The target is prefoldin subunit beta from Thermoprotei.

Target sequence: MVILSSIPQELPESVKSDIKRYQDVTEKLRLVLLNKQQVQIQLTEVNNALDELQKVDSETMVFKIIGNLMINKKKEDLISELSERKETLEIRLKSLEKQEKLLKDQLKDLENRIHKKLGGGIGGSTDIAG

Starting minibinder: SNERVNILFAFVTDAGRPMALLLNTKVDPSEEEILEAARRFRRQFEAAGFEPADIERILGIIKRFLRRMRDAARQ

The two are predicted to dock like this:
């Protein structure tokens, strides 16, 4: 039993803290990506509806269904409503893209810090227990 | 009469999903023609992954409208 006390037998507390933060940022990124996917789906649906509206001629009767009601509407008013929703969704998407980039940069920084502290031997949040 | 119309139905589901459906139909459609239009729209809703309750609610409204249009055309 020689000089084992000079070799770390367990991860330093600063490394454990970095691994915990890596896990937290990974979970936040997962939620951002799910929200981003939902916004992208909604944008696709809005664009499909706008494409259909732009195909109709002046003789087409246009109705909006709200709950159990059906209301005659002008094509131009519906296009305006959907275009506003599209703009709102585009702003939300850009915000989510910014959050995604920030979280990915944070993960890269944490990976580098953990790698340096362990001499390049750890794979991120991989289980170390054995 | 064999007169035809184009009708666009725009709606937002309870989940907030917007959709627009274009229908070309007789002003005096038969019940079979109304039901066939509903079946076609149902397939589109199902392919897009809409909830069954939303699908049946929207189809109910469309079928009632087509029946009223038919009844008015027969006056």
């Amino acid at each position: 039993m020689v000089i084992l006390s000079s070799i770390p037998q367990e991860l330093p507390e600063s490394v454990k803290s970095d691994i915990k933060r890596y896990q937290d940022v990974t979970e936040k990124l997962r939620l951002v990506l799910l929200n981003k996917q939902q916004v992208q789906i909604q944008l696709t649906e809005v664009n499909n509806a706008l494409d259909e509206l732009q195909k109709v001629d002046s003789e087409t009767m246009v109705f909006k269904i709200i709950g159990n009601l059906m209301i005659n509407k002008k094509k131009e008013d519906l296009i305006s409503e959907l275009s506003e929703r599209k703009e709102t969704l585009e702003i939300r998407l850009k915000s989510l893209e910014k959050q995604e980039k920030l979280l990915k940069d944070q993960l890269k920084d944490l990976e580098n810090r953990i790698h340096k502290k362990l001499g390049g031997g750890i794979g991120g949040s991989t289980d170390i227990a054995g | 009469s064999n007169e035809r119309v184009n009708i666009l139905f725009a709606f937002v589901t309870d989940a907030g999903r917007p959709m627009a459906l274009l229908l070309n139909t007789k002003v005096d459609p038969s019940e079979e023609e109304i039901l066939e239009a509903a079946r076609r729209f149902r397939r589109q809703f199902e392919a897009a992954g809409f909830e069954p309750a939303d699908i049946e609610r929207i189809l109910g409204i469309i079928k009632r409208f087509l029946r009223r249009m038919r009844d008015a055309a027969r006056q």

All structures and binding effects here are computed rather than measured, so they could be mistaken.

Problem: Ile7, in the binder's first strand, rests against target Met61 and Phe63. In what direction, if any, would p.Ile7Gly move binding?

Solution: Sharply downward, by prediction. No reliable bound structure emerges. Glycine removes the hydrophobic side chain and probably loosens the strand too. Ile7 stays.

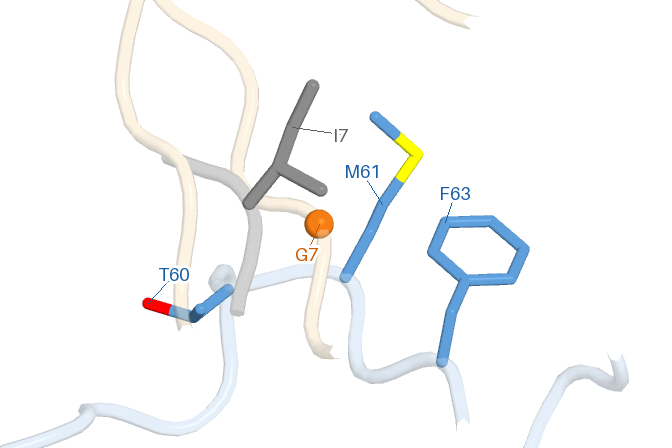
The p.Ile7Gly mutant laid onto the earlier pose, with the old side chain gray, the new residue orange, and target Thr60, Met61 and Phe63 blue. Here and below, any dashes link polar atoms that lie close in one sampled model; the text goes by what most predictions agree on, which may be fewer bonds.

Problem: Binder Phe9, on the same strand, touches target Ile65 and Met70. Is binding better after p.Phe9Ile, or not?

Solution: Not better; predicted binding is about unchanged. Isoleucine keeps both partners, so another hydrophobic residue seems to serve. Binder Leu8 also reaches target Glu52, and binder Arg64 hydrogen-bonds to the backbone of target Asn68. Phe9 stays.

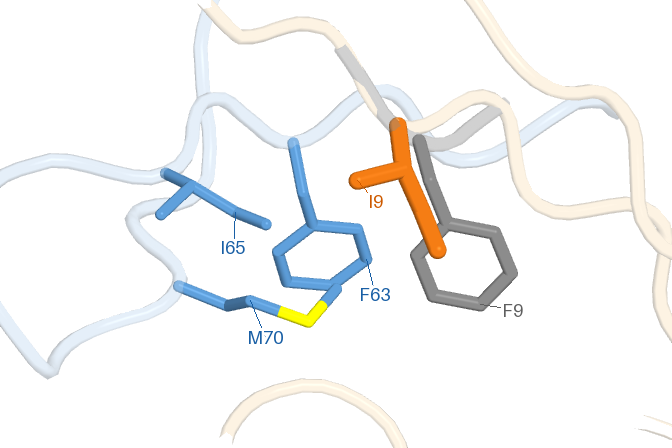
The p.Phe9Ile substitution beside target Phe63, Ile65 and Met70.

Problem: Binder Asn6 touches target Thr60 and pairs backbone to backbone with Met61. Does the p.Asn6Arg mutant show enhanced affinity over the best design so far?

Solution: No, computed affinity is comparable. Arginine keeps those contacts and adds a salt bridge to target Asp57, perhaps too exposed to water to matter. Asn6 remains.

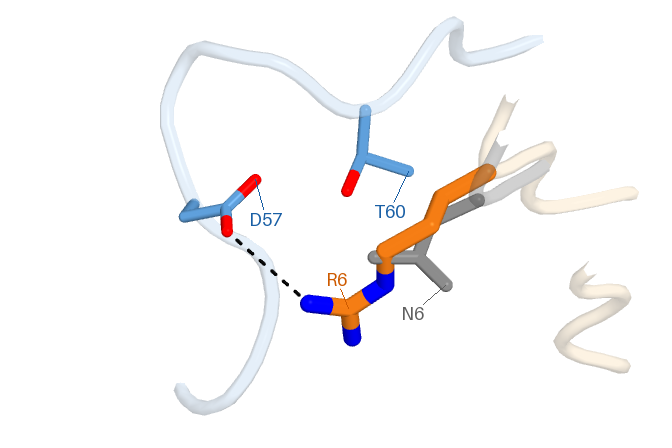
The p.Asn6Arg substitution with target Asp57 and Thr60.

Problem: Phe11, in the binder's first strand, leans on target Ile65. Is the p.Phe11Ala mutant a stronger or weaker binder?

Solution: Far stronger in the prediction, and it becomes the best design so far. Alanine only grazes Ile65, but binder Val12 now forms a backbone hydrogen bond with that residue, and binder Phe9 reaches target Phe63. The bulky ring probably hinders close pairing of the strands.

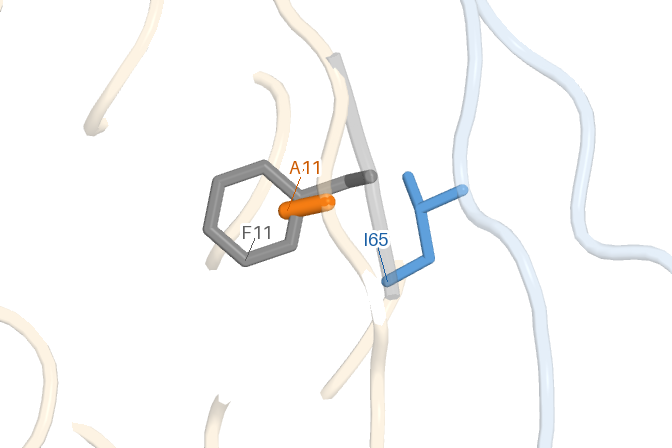
The p.Phe11Ala substitution next to target Ile65.

Problem: Asp14, in a binder loop, just brushes target Gly67. Which way, if any, would p.Asp14Lys move binding?

Solution: Predicted binding stays put. Lysine finds no lasting partner, which may explain why reversing the charge matters little. Asp14 is kept.

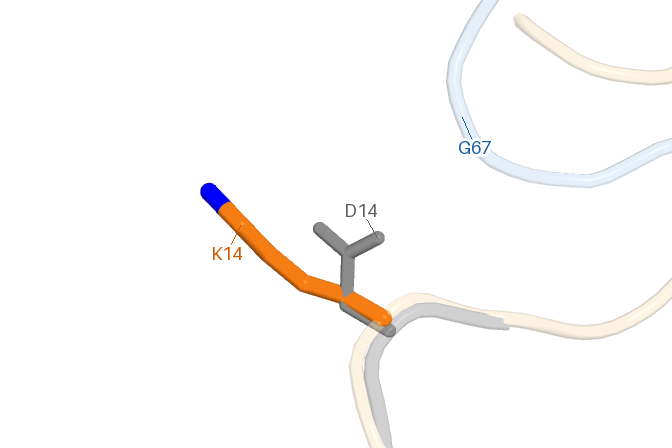
The p.Asp14Lys substitution near target Gly67.

Problem: Pro18, in the binder's second strand, nestles against the target's helical residues Glu45, Val46, Ala49 and Leu82. Is binding better after p.Pro18His?

Solution: No, it is predicted to be much worse, with no dependable binding arrangement. Histidine is plausibly too large for the space against the helices, and is not carried forward.

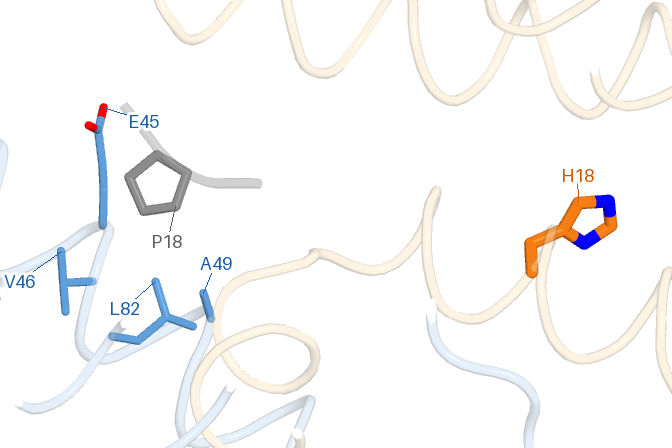
The p.Pro18His mutant laid onto the earlier pose, with target Glu45, Val46, Ala49 and Leu82.

Problem: Binder Ala10 pairs with the backbone of target Phe63 and Ile65 and touches Leu78. Does the p.Ala10Val mutant show enhanced affinity?

Solution: Yes, modelled affinity is enhanced, making this the best design so far. Valine keeps those contacts and adds target Leu53, although binder Leu8 loses target Val62. Its branched side chain suits a strand and likely fills the hydrophobic space more fully.

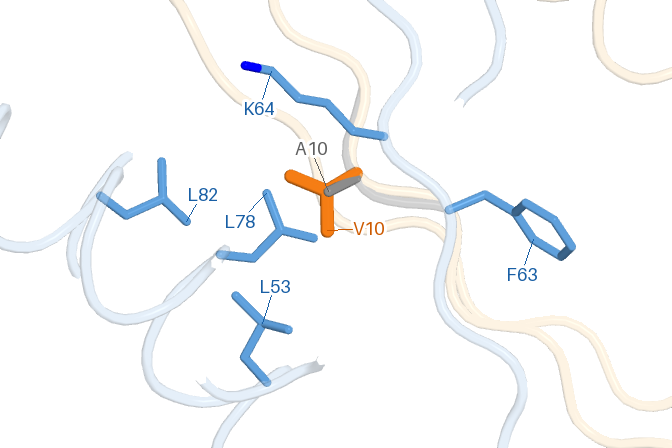
The p.Ala10Val substitution among target Leu53, Phe63, Lys64, Leu78 and Leu82.

Problem: Binder Ala11 hardly reaches target Ile65. Is the p.Ala11Val mutant stronger or weaker than the best design so far?

Solution: Neither; it is predicted to be about on par. Valine settles against Ile65. Binder Val12 and Arg17 gain target Lys64 and Gln42 respectively, while binder Pro18 loses target Glu45. The site seems to accept modest bulk, short of phenylalanine. Ala11 stays.

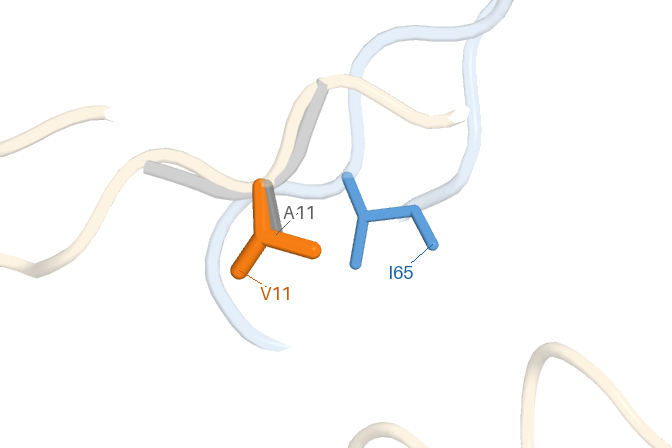
The p.Ala11Val substitution beside target Ile65.

Problem: Binder Asn6 lies against target Thr60 and hydrogen-bonds to Met61. In what direction, if any, would p.Asn6Ser move binding?

Solution: No direction; computed binding holds level. Serine preserves both contacts. The hydrogen bond joins backbones, which probably explains why asparagine, arginine and serine all serve. Asn6 is retained.

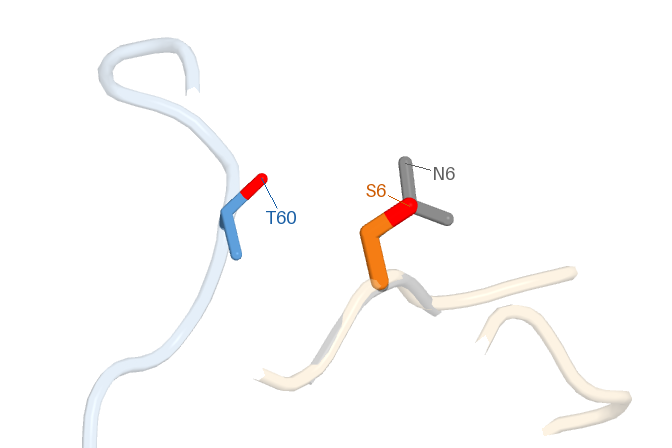
The p.Asn6Ser substitution with target Thr60.

Problem: Val12, in the binder's first strand, pairs with the backbone of target Ile65. Is binding better after p.Val12Met, or not?

Solution: Not better; the prediction is much the same. Methionine keeps the pairing and reaches target Lys64, Ile66 and Leu82, while binder Arg17 settles against target Glu45. The contacts do not explain the lack of gain. Val12 stays.

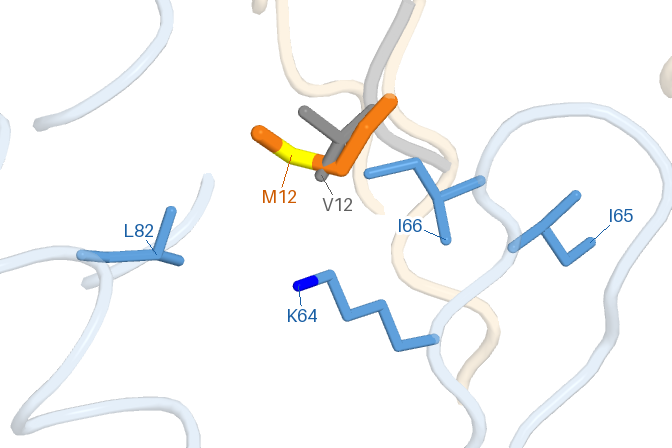
The p.Val12Met substitution among target Lys64, Ile65, Ile66 and Leu82.

Problem: Arg57, in the binder's second helix, touches target Gly67 and hydrogen-bonds to its backbone. Does p.Arg57His enhance affinity?

Solution: No, expected affinity is comparable. Histidine hydrogen-bonds to that backbone and to target Asn68, and binder Arg17 gains packing against target Glu45. One polar arrangement apparently substitutes for another. Arg57 remains.

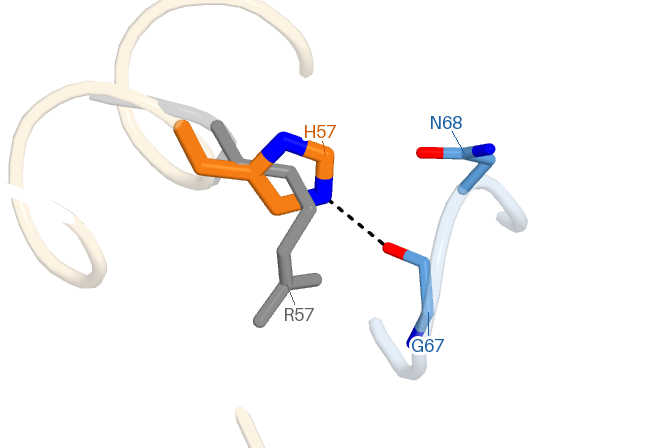
The p.Arg57His substitution near target Gly67 and Asn68.

Problem: Binder Ile7 still sits against target Met61 and Phe63. Is the p.Ile7Tyr mutant a stronger or weaker binder?

Solution: Neither, by prediction. Tyrosine covers the same two residues. Together with the glycine result, this suggests that the position needs nonpolar surface more than one particular shape. Ile7 is kept.

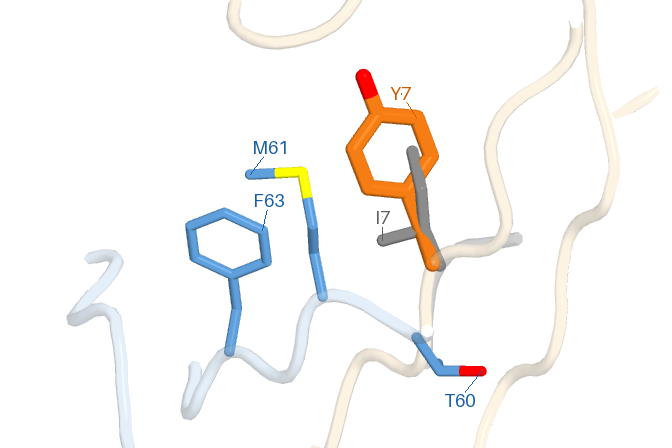
The p.Ile7Tyr substitution with target Thr60, Met61 and Phe63.

Problem: Arg17, in the binder's second strand, forms a salt bridge with target Glu45. Which way, if any, would p.Arg17Glu move binding?

Solution: Downward, in the prediction. The bridge disappears, and glutamate only skims target Gln42. A negative charge near Glu45 likely trades attraction for repulsion. Arg17 stays.

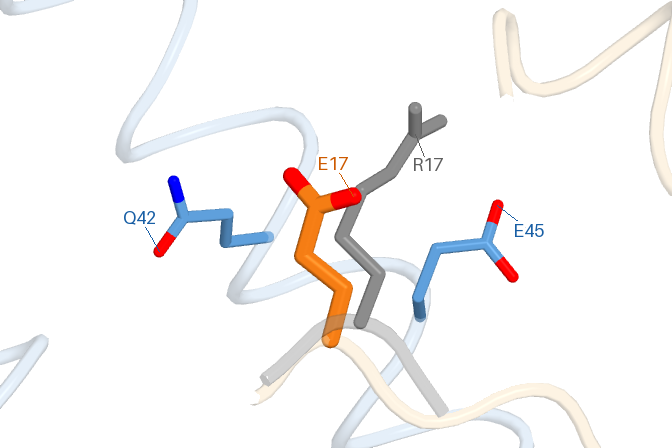
The p.Arg17Glu substitution near target Gln42 and Glu45.

Problem: Binder Phe9 now contacts target Phe63, Ile65 and Met70. Is binding better after p.Phe9Gln?

Solution: No, predicted binding is far worse, and the binder cannot be placed with confidence. Since isoleucine is tolerated here in the starting design, the likely trouble is a polar amide facing a hydrophobic patch. Phe9 remains.

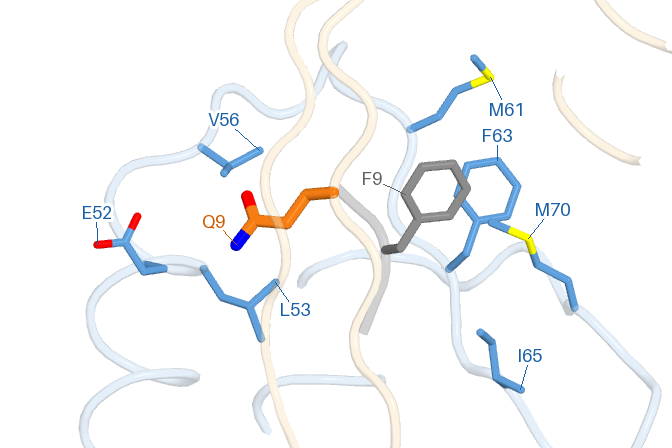
The p.Phe9Gln substitution with target residues including Phe63, Ile65 and Met70.

Problem: Arg64, in the binder's second helix, has no persistent contact with the target. Does the p.Arg64Leu mutant show enhanced affinity?

Solution: No, modelled affinity is comparable. Leucine finds no steady partner either, so the position seems peripheral. Arg64 is retained.

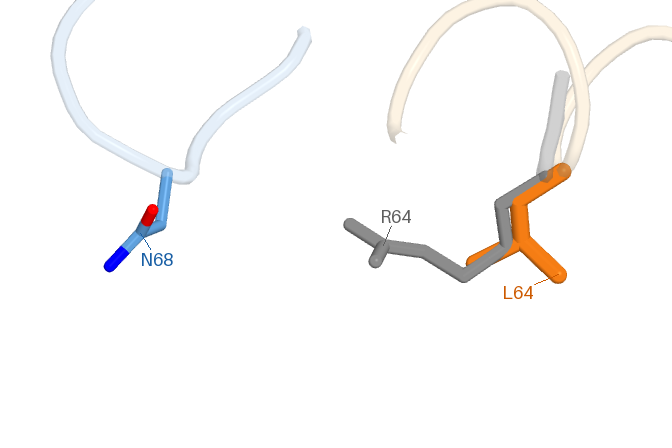
The p.Arg64Leu substitution near target Asn68.

Problem: Gln75, the binder's terminal residue, has no stable hold on the target. Is the p.Gln75Arg mutant stronger or weaker?

Solution: Neither; it is computed to be on par. Arginine is equally unengaged, presumably too distant to help. Gln75 stays.

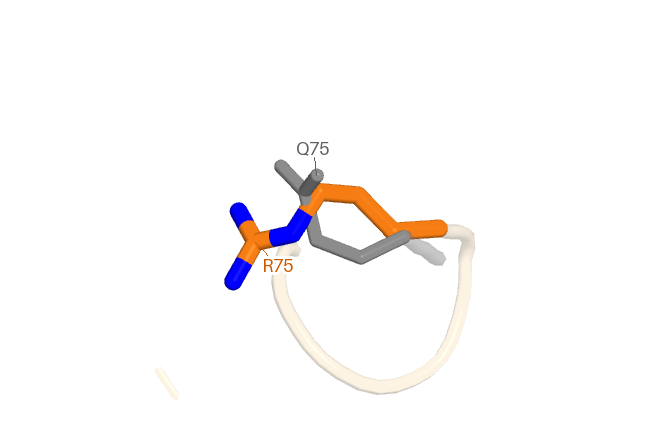
The p.Gln75Arg substitution, with no target residue close enough to draw.

Problem: Binder Pro18 now rests on target Glu45, Val46 and Leu82. In what direction, if any, would p.Pro18Thr move binding?

Solution: Upward, by prediction, and the substitution is kept. Threonine touches only Glu45 of the three, but also hydrogen-bonds to it through its backbone. Binder Ala15 gains a backbone hydrogen bond to target Gln42, and binder Arg17 presses against Glu45, while binder Leu8 and Val10 lose target Val56 and Leu53 respectively. Threonine probably helps by supplying the backbone NH that proline lacks, without histidine's bulk.

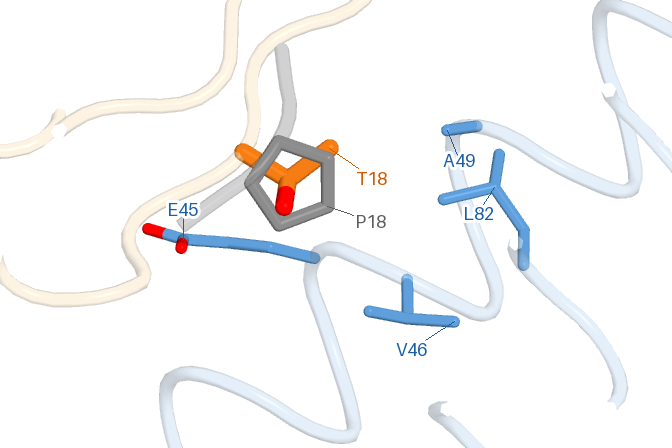
The p.Pro18Thr substitution with target Glu45, Val46, Ala49 and Leu82.

The best design overall carries p.Ala10Val, p.Phe11Ala and p.Pro18Thr, and is predicted to bind far better than the start, with a confidently modelled interface.

Final sequence: SNERVNILFVAVTDAGRTMALLLNTKVDPSEEEILEAARRFRRQFEAAGFEPADIERILGIIKRFLRRMRDAARQ

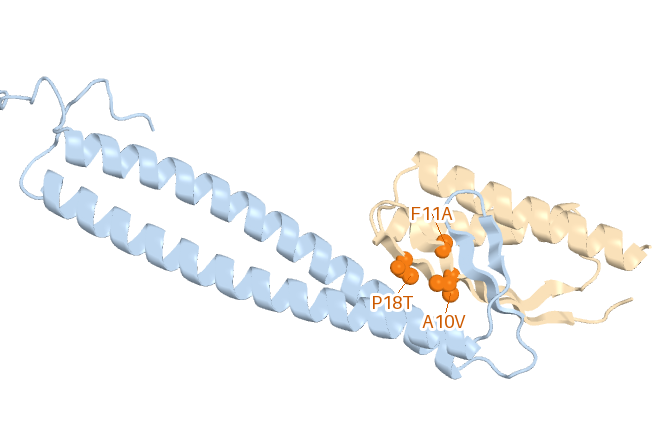
The whole final complex, with the target pale blue, the binder pale orange, and side chains that differ from the start as orange spheres.

The predictions favor a binder strand whose positions 6, 8, 10 and 12 pair with the backbone of target Met61, Phe63 and Ile65. Binder positions 7 and 9 need substantial hydrophobic side chains to cover the patch formed by those residues and target Met70, which binder Ile58, Ile61, Ile62 and Phe65 also contact from the second helix. Valine suits binder position 10, facing target Leu78, and a small residue such as alanine or valine suits position 11. Opposite target Glu45, the favored binder residues are a positive arginine at 17 and a compact threonine, with its available backbone NH, at 18.

In the binder, the predictions disfavor glycine at 7, a polar amide at 9, bulky rings at 11 or 18, and negative charge at 17. Extra side-chain contacts from positions 6 and 12, and charge changes at 14, 64 and 75, bring no evident predicted gain.